A tryptophan on one of the target's strands lies at the heart of this binding site, among aromatic and aliphatic side chains and next to a short helix. The target is a DUF3892 domain-containing protein from Bacteroidota, and the binder is an 88-residue helical minibinder. All structures and outcomes here are computed predictions, and none has been tested by experiment.

Target sequence: MTFKHQVHCVILKEIAGQKVLTHICGKNQKGEMWNIGIEQAASGIATGMWEFFIVHDSKHIPLEFAQTEIGISLTTSGTPQNLLLELTPCNIL

Starting binder: SSLEEKEEHIRRILSRNPEKLRVLLEILERNSEDPDLKEKLKKFLKMLENDPDNEEVREEVVEFLMEFFKAIIKEFMELEKDFDDDED

Computed backbone of the complex, before any changes:
Amino acid sequence: MTFKHQVHCVILKEIAGQKVLTHICGKNQKGEMWNIGIEQAASGIATGMWEFFIVHDSKHIPLEFAQTEIGISLTTSGTPQNLLLELTPCNIL
Amino acid sequence: SSLEEKEEHIRRILSRNPEKLRVLLEILERNSEDPDLKEKLKKFLKMLENDPDNEEVREEVVEFLMEFFKAIIKEFMELEKDFDDDED
């Protein structure tokens, strides 16, 4: 049985006029926030250690790899695309 | 699960998934400050692109990546504790 982790919010940074996903964040069962960098998340997915998803319209939508101009990132599977960018921002660091 | 069991599981996944190998190599290459290492990583990426079905190349890349991930696996196991409470 593979455990999947819900992403509740994201951190975006503006680089060269574009919003770049830098972190995904979620809550554990106690409501405590965690966050990880997007490359750590991608590495965890690639090694099979982790799976991530969001909830949109009561459906679990898994995350998959995305190639961007600045490197490897993540996106939601299927259509509509880029639902990660619609999540509430986490605390900005 | 023991560290050795996780390493073996990861090795199996990577041996079967060239896209995942490419993803990890790209992340390592982007984050490496050592120019000799960056060049080696770029070479591996090119070899996989040119001959994606070459089992010998794929196996060489997997062995190289596993040497880097031994310490990283421990770090990821610690991070997992923060994602969800494993109450079971």

At the start, F76, L79, E80 and F83 of binder helix 4 gather around target W50. Binder helix 2 lies along the target helix, from E39 to T47, and reaches target F65, Q67 and I72, while helix 1 contributes I10. Each step makes one or two swaps in the template, meaning the best binder so far.

In step 1, the I10W/F83N variant is predicted to be severely impaired in binding. In the template, I10 rests on target T47 and M49, and F83 occupies a pocket formed by target H5, W34, I36, W50 and F52. The variant cannot be placed reliably. A small polar amide probably suits that pocket poorly, though the bulky tryptophan may also interfere.

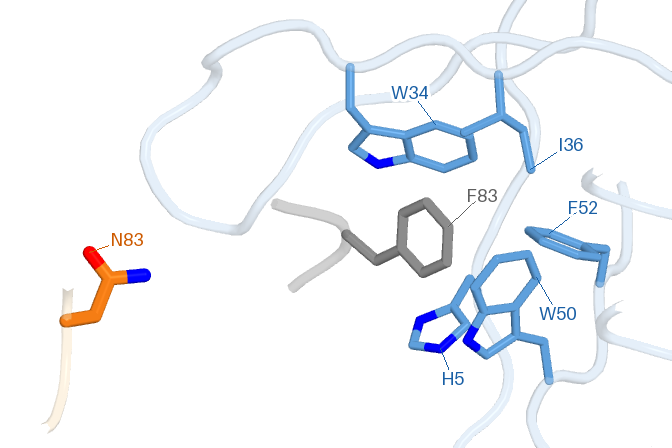
F83N overlaid on the template's pose, with the old side chain in gray, the new one in orange, and target H5, W34, I36, W50 and F52 in blue. Here and below, any dashes link polar atoms that lie close in one sampled model; the description keeps to bonds found in a majority of the models.

Step 2 makes R22L, and predicted binding is diminished. R22, on binder helix 2, hydrogen-bonds to target Q67. Leucine has no polar group to continue that bond and finds no lasting partner, which likely explains the loss. A new contact between binder D86 and target Q29 does not make up for it.

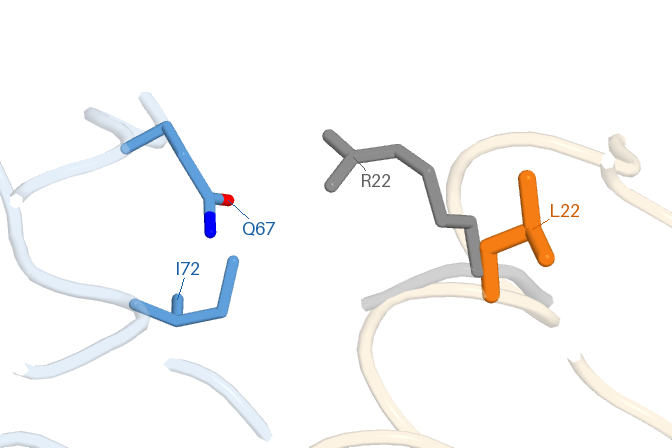
R22L beside target Q67 and I72.

With I10K/D84E in step 3, computed binding comes out weaker than for the template. Lysine gives up the hold of I10 on target T47 and M49, while position 84 on helix 4 only grazes the target either way. Binder I27 also trades target I72 for S43. The lost nonpolar contact at position 10 is a plausible cause, but neither swap is isolated.

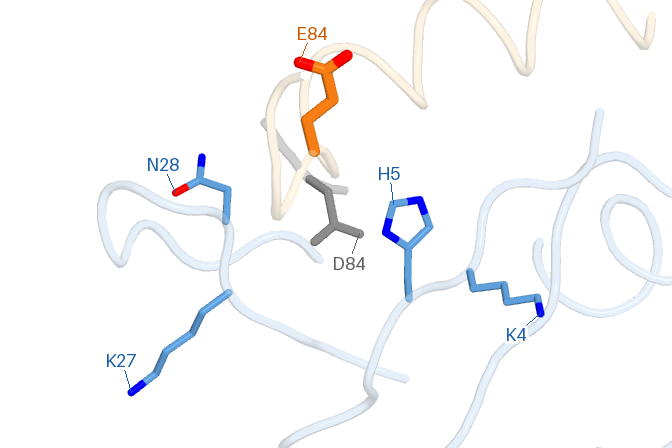
D84E with target K4, H5, K27 and N28.

The E26Q/F83P pair of step 4 is expected to leave the binder far less able to bind. Template E26, on helix 2, leans against target I72, and the variant has no dependable pose to compare. Proline removes the ring from the W50 pocket and tends to disrupt helices, making it the likelier cause.

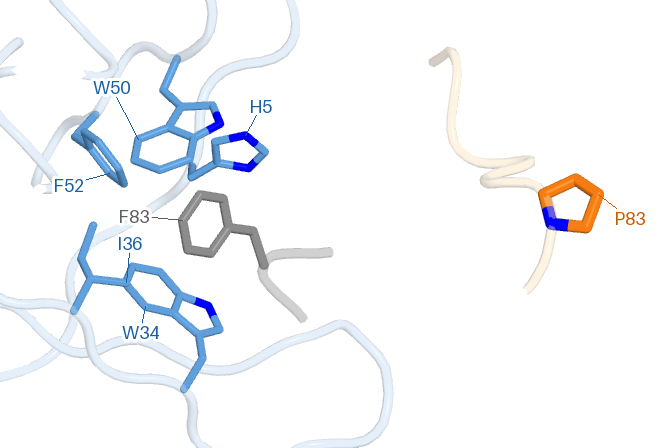
F83P superimposed on the template's pose, among target H5, W34, I36, W50 and F52.

In step 5, I27E is modelled as a far worse binder than the template. I27, on helix 2, sits against target E39 and I72, and no convincing complex forms after the swap. Glutamate would replace a hydrophobic contact with a negative charge next to target E39, so repulsion and the cost of burying charge may both contribute.

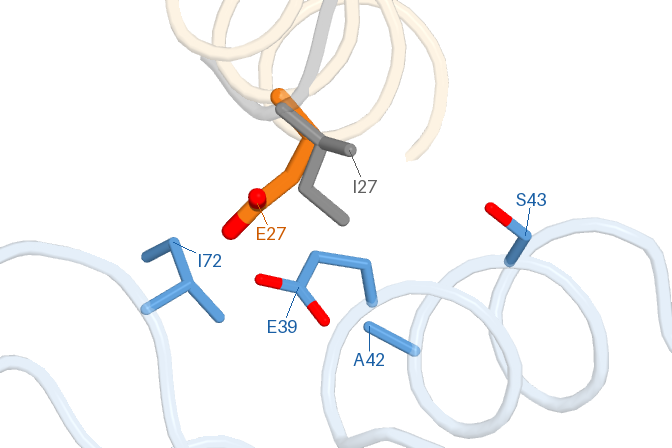
I27E with target E39, A42, S43 and I72.

In predicted binding, the I10Y/L79H variant of step 6 is heavily impaired. Tyrosine still meets target T47 and M49, and histidine keeps the leucine's contact with target W50 while adding I36. Binder E75 gains a hydrogen bond to target Q40, but binder E80 loses both its bond and its packing with W50. A polar ring at position 79 may unsettle this patch, although the tyrosine cannot be cleared.

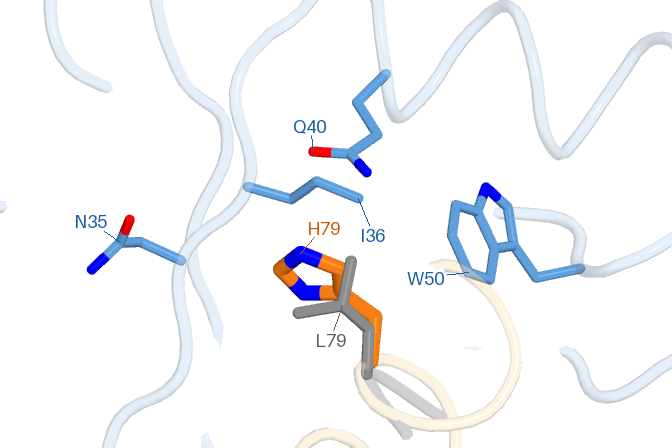
L79H near target N35, I36, Q40 and W50.

Step 7 introduces V23Q/F83V, and modelled binding is greatly diminished. Binder V23, on helix 2, normally nestles against target F65 and I72. Glutamine makes that spot larger and polar, while valine at 83 probably underfills the W50 pocket. With no trustworthy pose, the two effects cannot be separated.

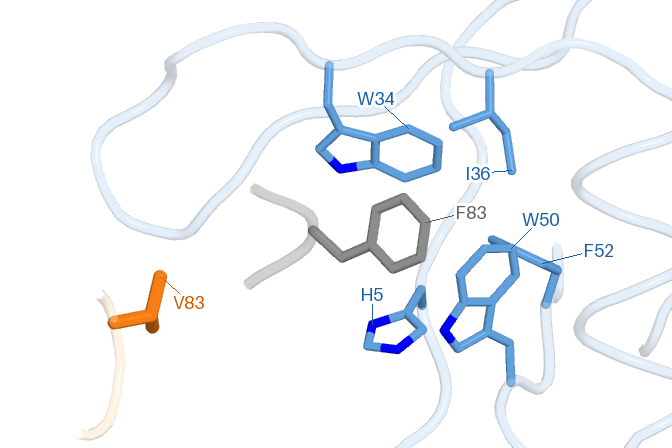
F83V laid over the template's pose, with target H5, W34, I36, W50 and F52.

With D85W in step 8, predicted binding is weaker than for the template. D85, in the binder's tail after helix 4, lies against target N28 and K30, whereas tryptophan turns to target F3. That aromatic contact apparently does not repay leaving the polar patch or placing a large hydrophobic group on a loop.

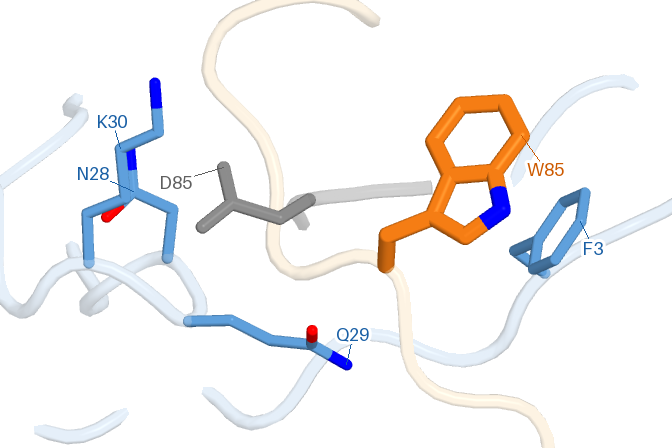
D85W with target F3, N28, Q29 and K30.

The F76L swap of step 9 is expected to leave the binder far better able to bind. Leucine touches the same target residues as phenylalanine: S43, G44, M49 and W50. Elsewhere, binder E19 and K20 gain target F65 and binder L79 gains target Q40, although some contacts lapse, including the hydrogen bond from binder E80 to W50. The smaller side chain may let the binder settle more comfortably against the target helix. F76L enters the template.

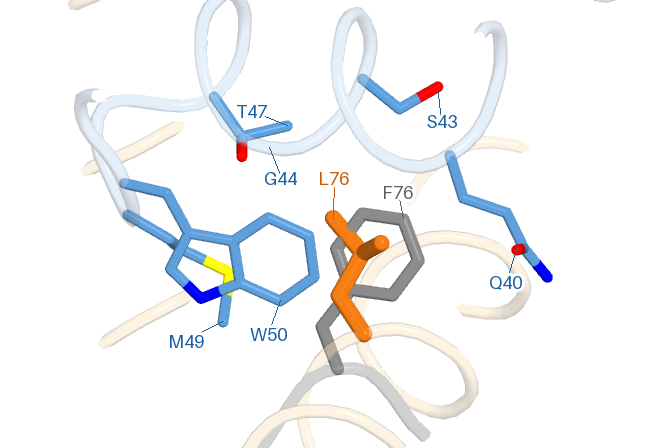
F76L amid target Q40, S43, G44, T47, M49 and W50.

In step 10, L24M/F83M is computed to be a far worse binder than the new template. L24, on helix 2, had rested against target S43, and F83 had filled the W50 pocket. Both swaps keep a hydrophobic side chain, yet the variant finds no reliable placement, which suggests that shape matters at one or both positions.

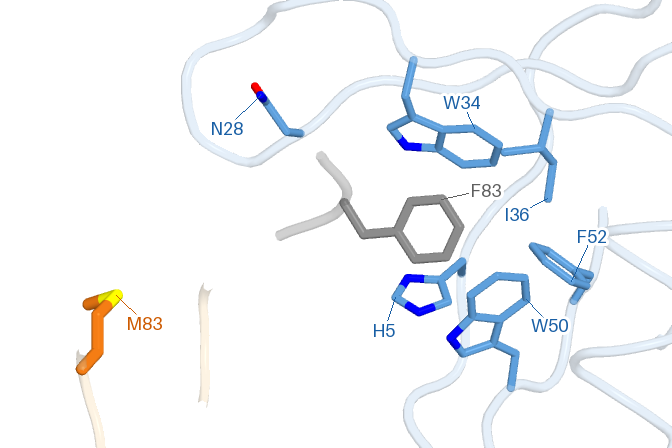
F83M overlaid on the template's pose, with target H5, N28, W34, I36, W50 and F52.

Binding-wise, the R30S/F83M variant of step 11 is predicted to be essentially unchanged. On helix 2, serine replaces the salt bridge from R30 to target E39 with a hydrogen bond. Methionine reaches all the pocket residues that phenylalanine did. It therefore seems acceptable at 83, which points to L24M as the trouble in step 10. The template stays as it is.

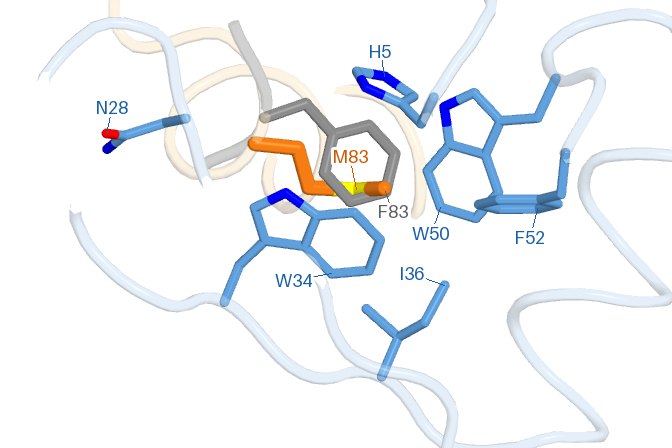
F83M among target H5, N28, W34, I36, W50 and F52.

Step 12 makes V23L, and computed binding is sharply diminished. Leucine still touches target F65 and I72, but binder E19 and K20 lose F65 and binder E26 loses I72. The extra carbon seems to prop helix 2 away from the surface, so even a conservative swap can be costly in a close fit.

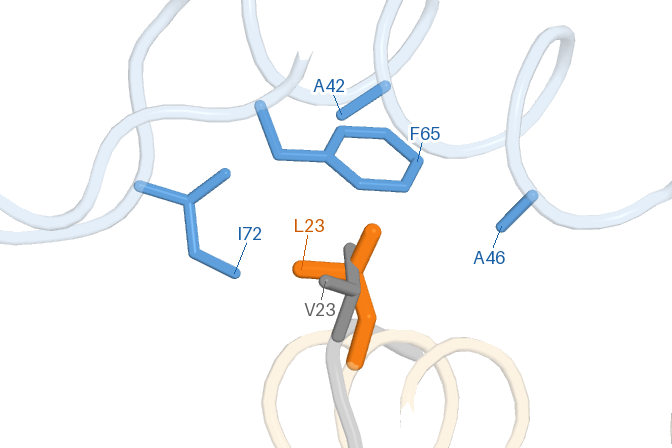
V23L facing target A42, A46, F65 and I72.

With F83M/D85G in step 13, predicted binding comes out stronger than for the template. Methionine retains the pocket contacts, and glycine brushes target N28 and K30, where D85 no longer had a steady hold. Binder E80 gains hydrogen bonds to target H5 and W50, and the backbone of binder D82 bonds to target N28. A flexible side chain and a freer tail may together allow this fit, but neither swap can be credited alone. Both are carried forward.

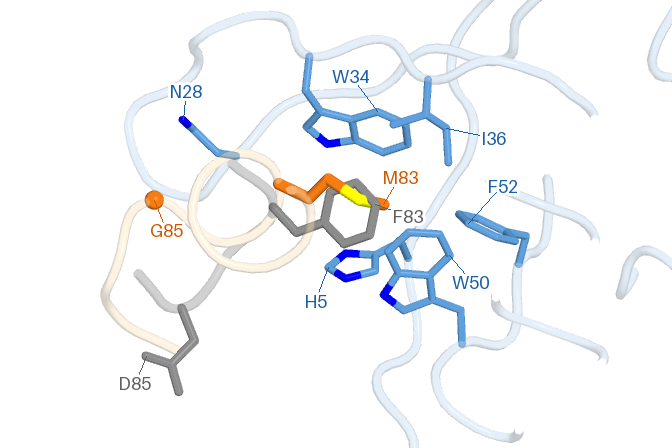
F83M/D85G with target H5, N28, W34, I36, W50 and F52.

The M83W swap of step 14 is expected to leave the binder less able to bind. Tryptophan meets the same pocket residues, but the surroundings shift: binder L76 trades target G44 for S43, and binder L79 and I27 lose target I36 and A42, respectively. The large rigid ring probably fits only by displacing its neighbours.

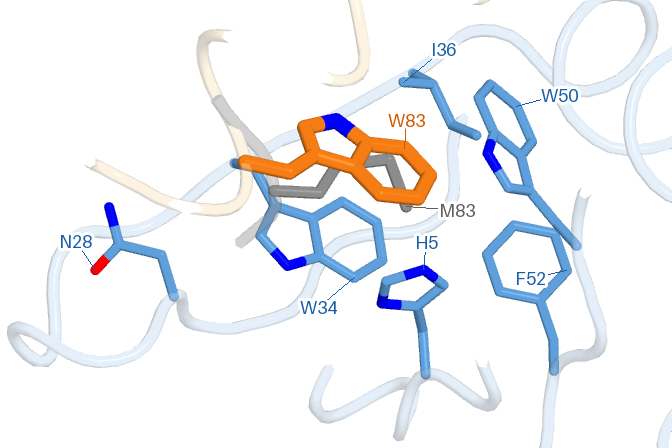
M83W among target H5, N28, W34, I36, W50 and F52.

In step 15, N31R is modelled as about as good a binder as the template, and is not kept. N31, on helix 2, hydrogen-bonds to target E39, whereas arginine only skims it despite the favorable charge. That particular bond appears to be dispensable.

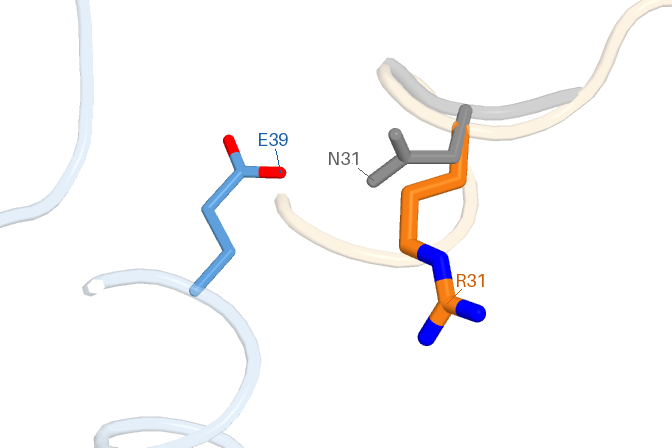
N31R beside target E39.

In step 16, the I13T/L24A variant is strongly impaired in predicted binding. I13, on helix 1, has only marginal contact with the target, as does its replacement. L24 bears on target T47, but alanine scarcely reaches S43 or T47, and the binder adopts a different pose. Lost bulk at 24 is a likely cause, though threonine could also disturb the binder's own fold.

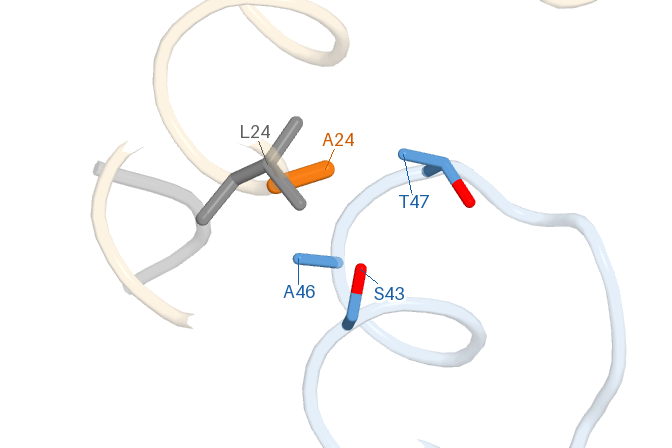
L24A with target S43, A46 and T47.

Step 17 brings in L76T/E80Y, and modelled binding is greatly diminished. In the template, L76 covers target G44, M49 and W50, while E80 touches target F3 and hydrogen-bonds to H5 and W50. No credible pose remains. Threonine offers less nonpolar surface and tyrosine cannot reproduce the carboxylate's bonding, so either could be responsible.

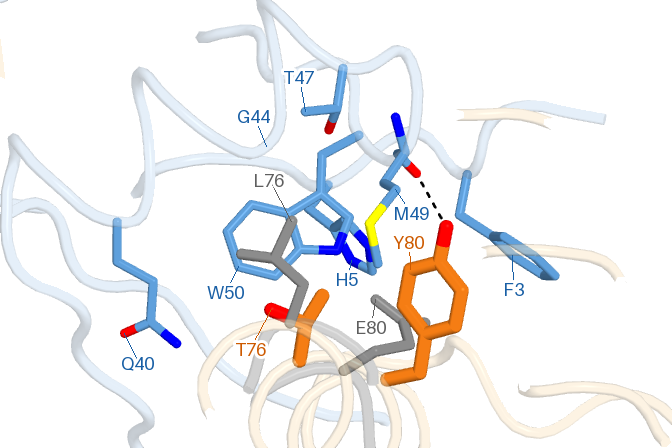
L76T/E80Y with target F3, H5, Q40, G44, T47, M49 and W50.

With L24M in step 18, computed binding comes out far weaker than for the template. Leucine had rested on target T47, and the variant has no well-defined position on the target. This single swap supports the suspicion about step 10. The lost contact hardly explains so large an effect, but the branched shape of leucine may help to seat helix 2.

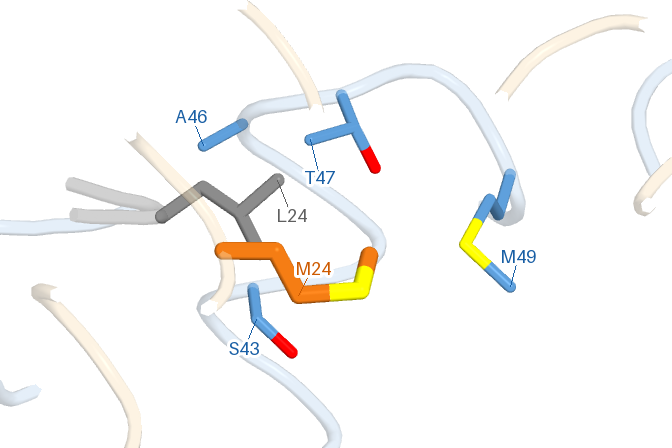
L24M near target S43, A46, T47 and M49.

The best design overall is that of step 13, which carries F76L/F83M/D85G. Its interface is modelled with confidence, and it is predicted to bind far better than the starting binder.

Final binder: SSLEEKEEHIRRILSRNPEKLRVLLEILERNSEDPDLKEKLKKFLKMLENDPDNEEVREEVVEFLMEFFKAIIKELMELEKDMDGDED

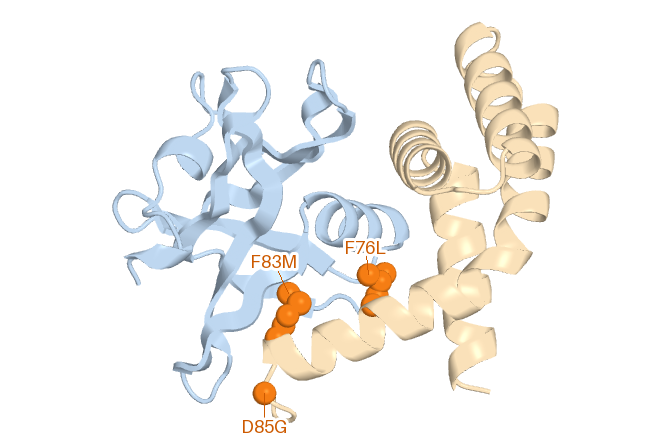
The final complex, with the target in pale blue, the binder in pale orange, and the changes F76L/F83M/D85G as orange spheres.

The predictions favor a binder that surrounds target W50 with medium-sized hydrophobic side chains from helix 4. Leucine in place of phenylalanine at binder position 76 is the clearest gain, with leucine retained at 79. Position 83 accepts methionine or phenylalanine, tryptophan does worse, and asparagine, proline and valine appear only in double swaps that fare very badly. Glutamate at 80 supplies hydrogen bonds to target H5 and W50. In the tail, glycine at 85 is favored alongside M83, whereas tryptophan there is best avoided.

Along helix 2, the predictions favor closely fitted branched residues: binder V23 against target F65 and I72, and binder L24 and I27 against the target helix. Lengthening 23, putting methionine at 24 or placing an acid at 27 is heavily penalized. Binder R22 is worth keeping for its bond to target Q67, as, less certainly, is I10 on helix 1 against target T47. Binder positions 30 and 31, which face target E39, appear the most tolerant of other polar side chains.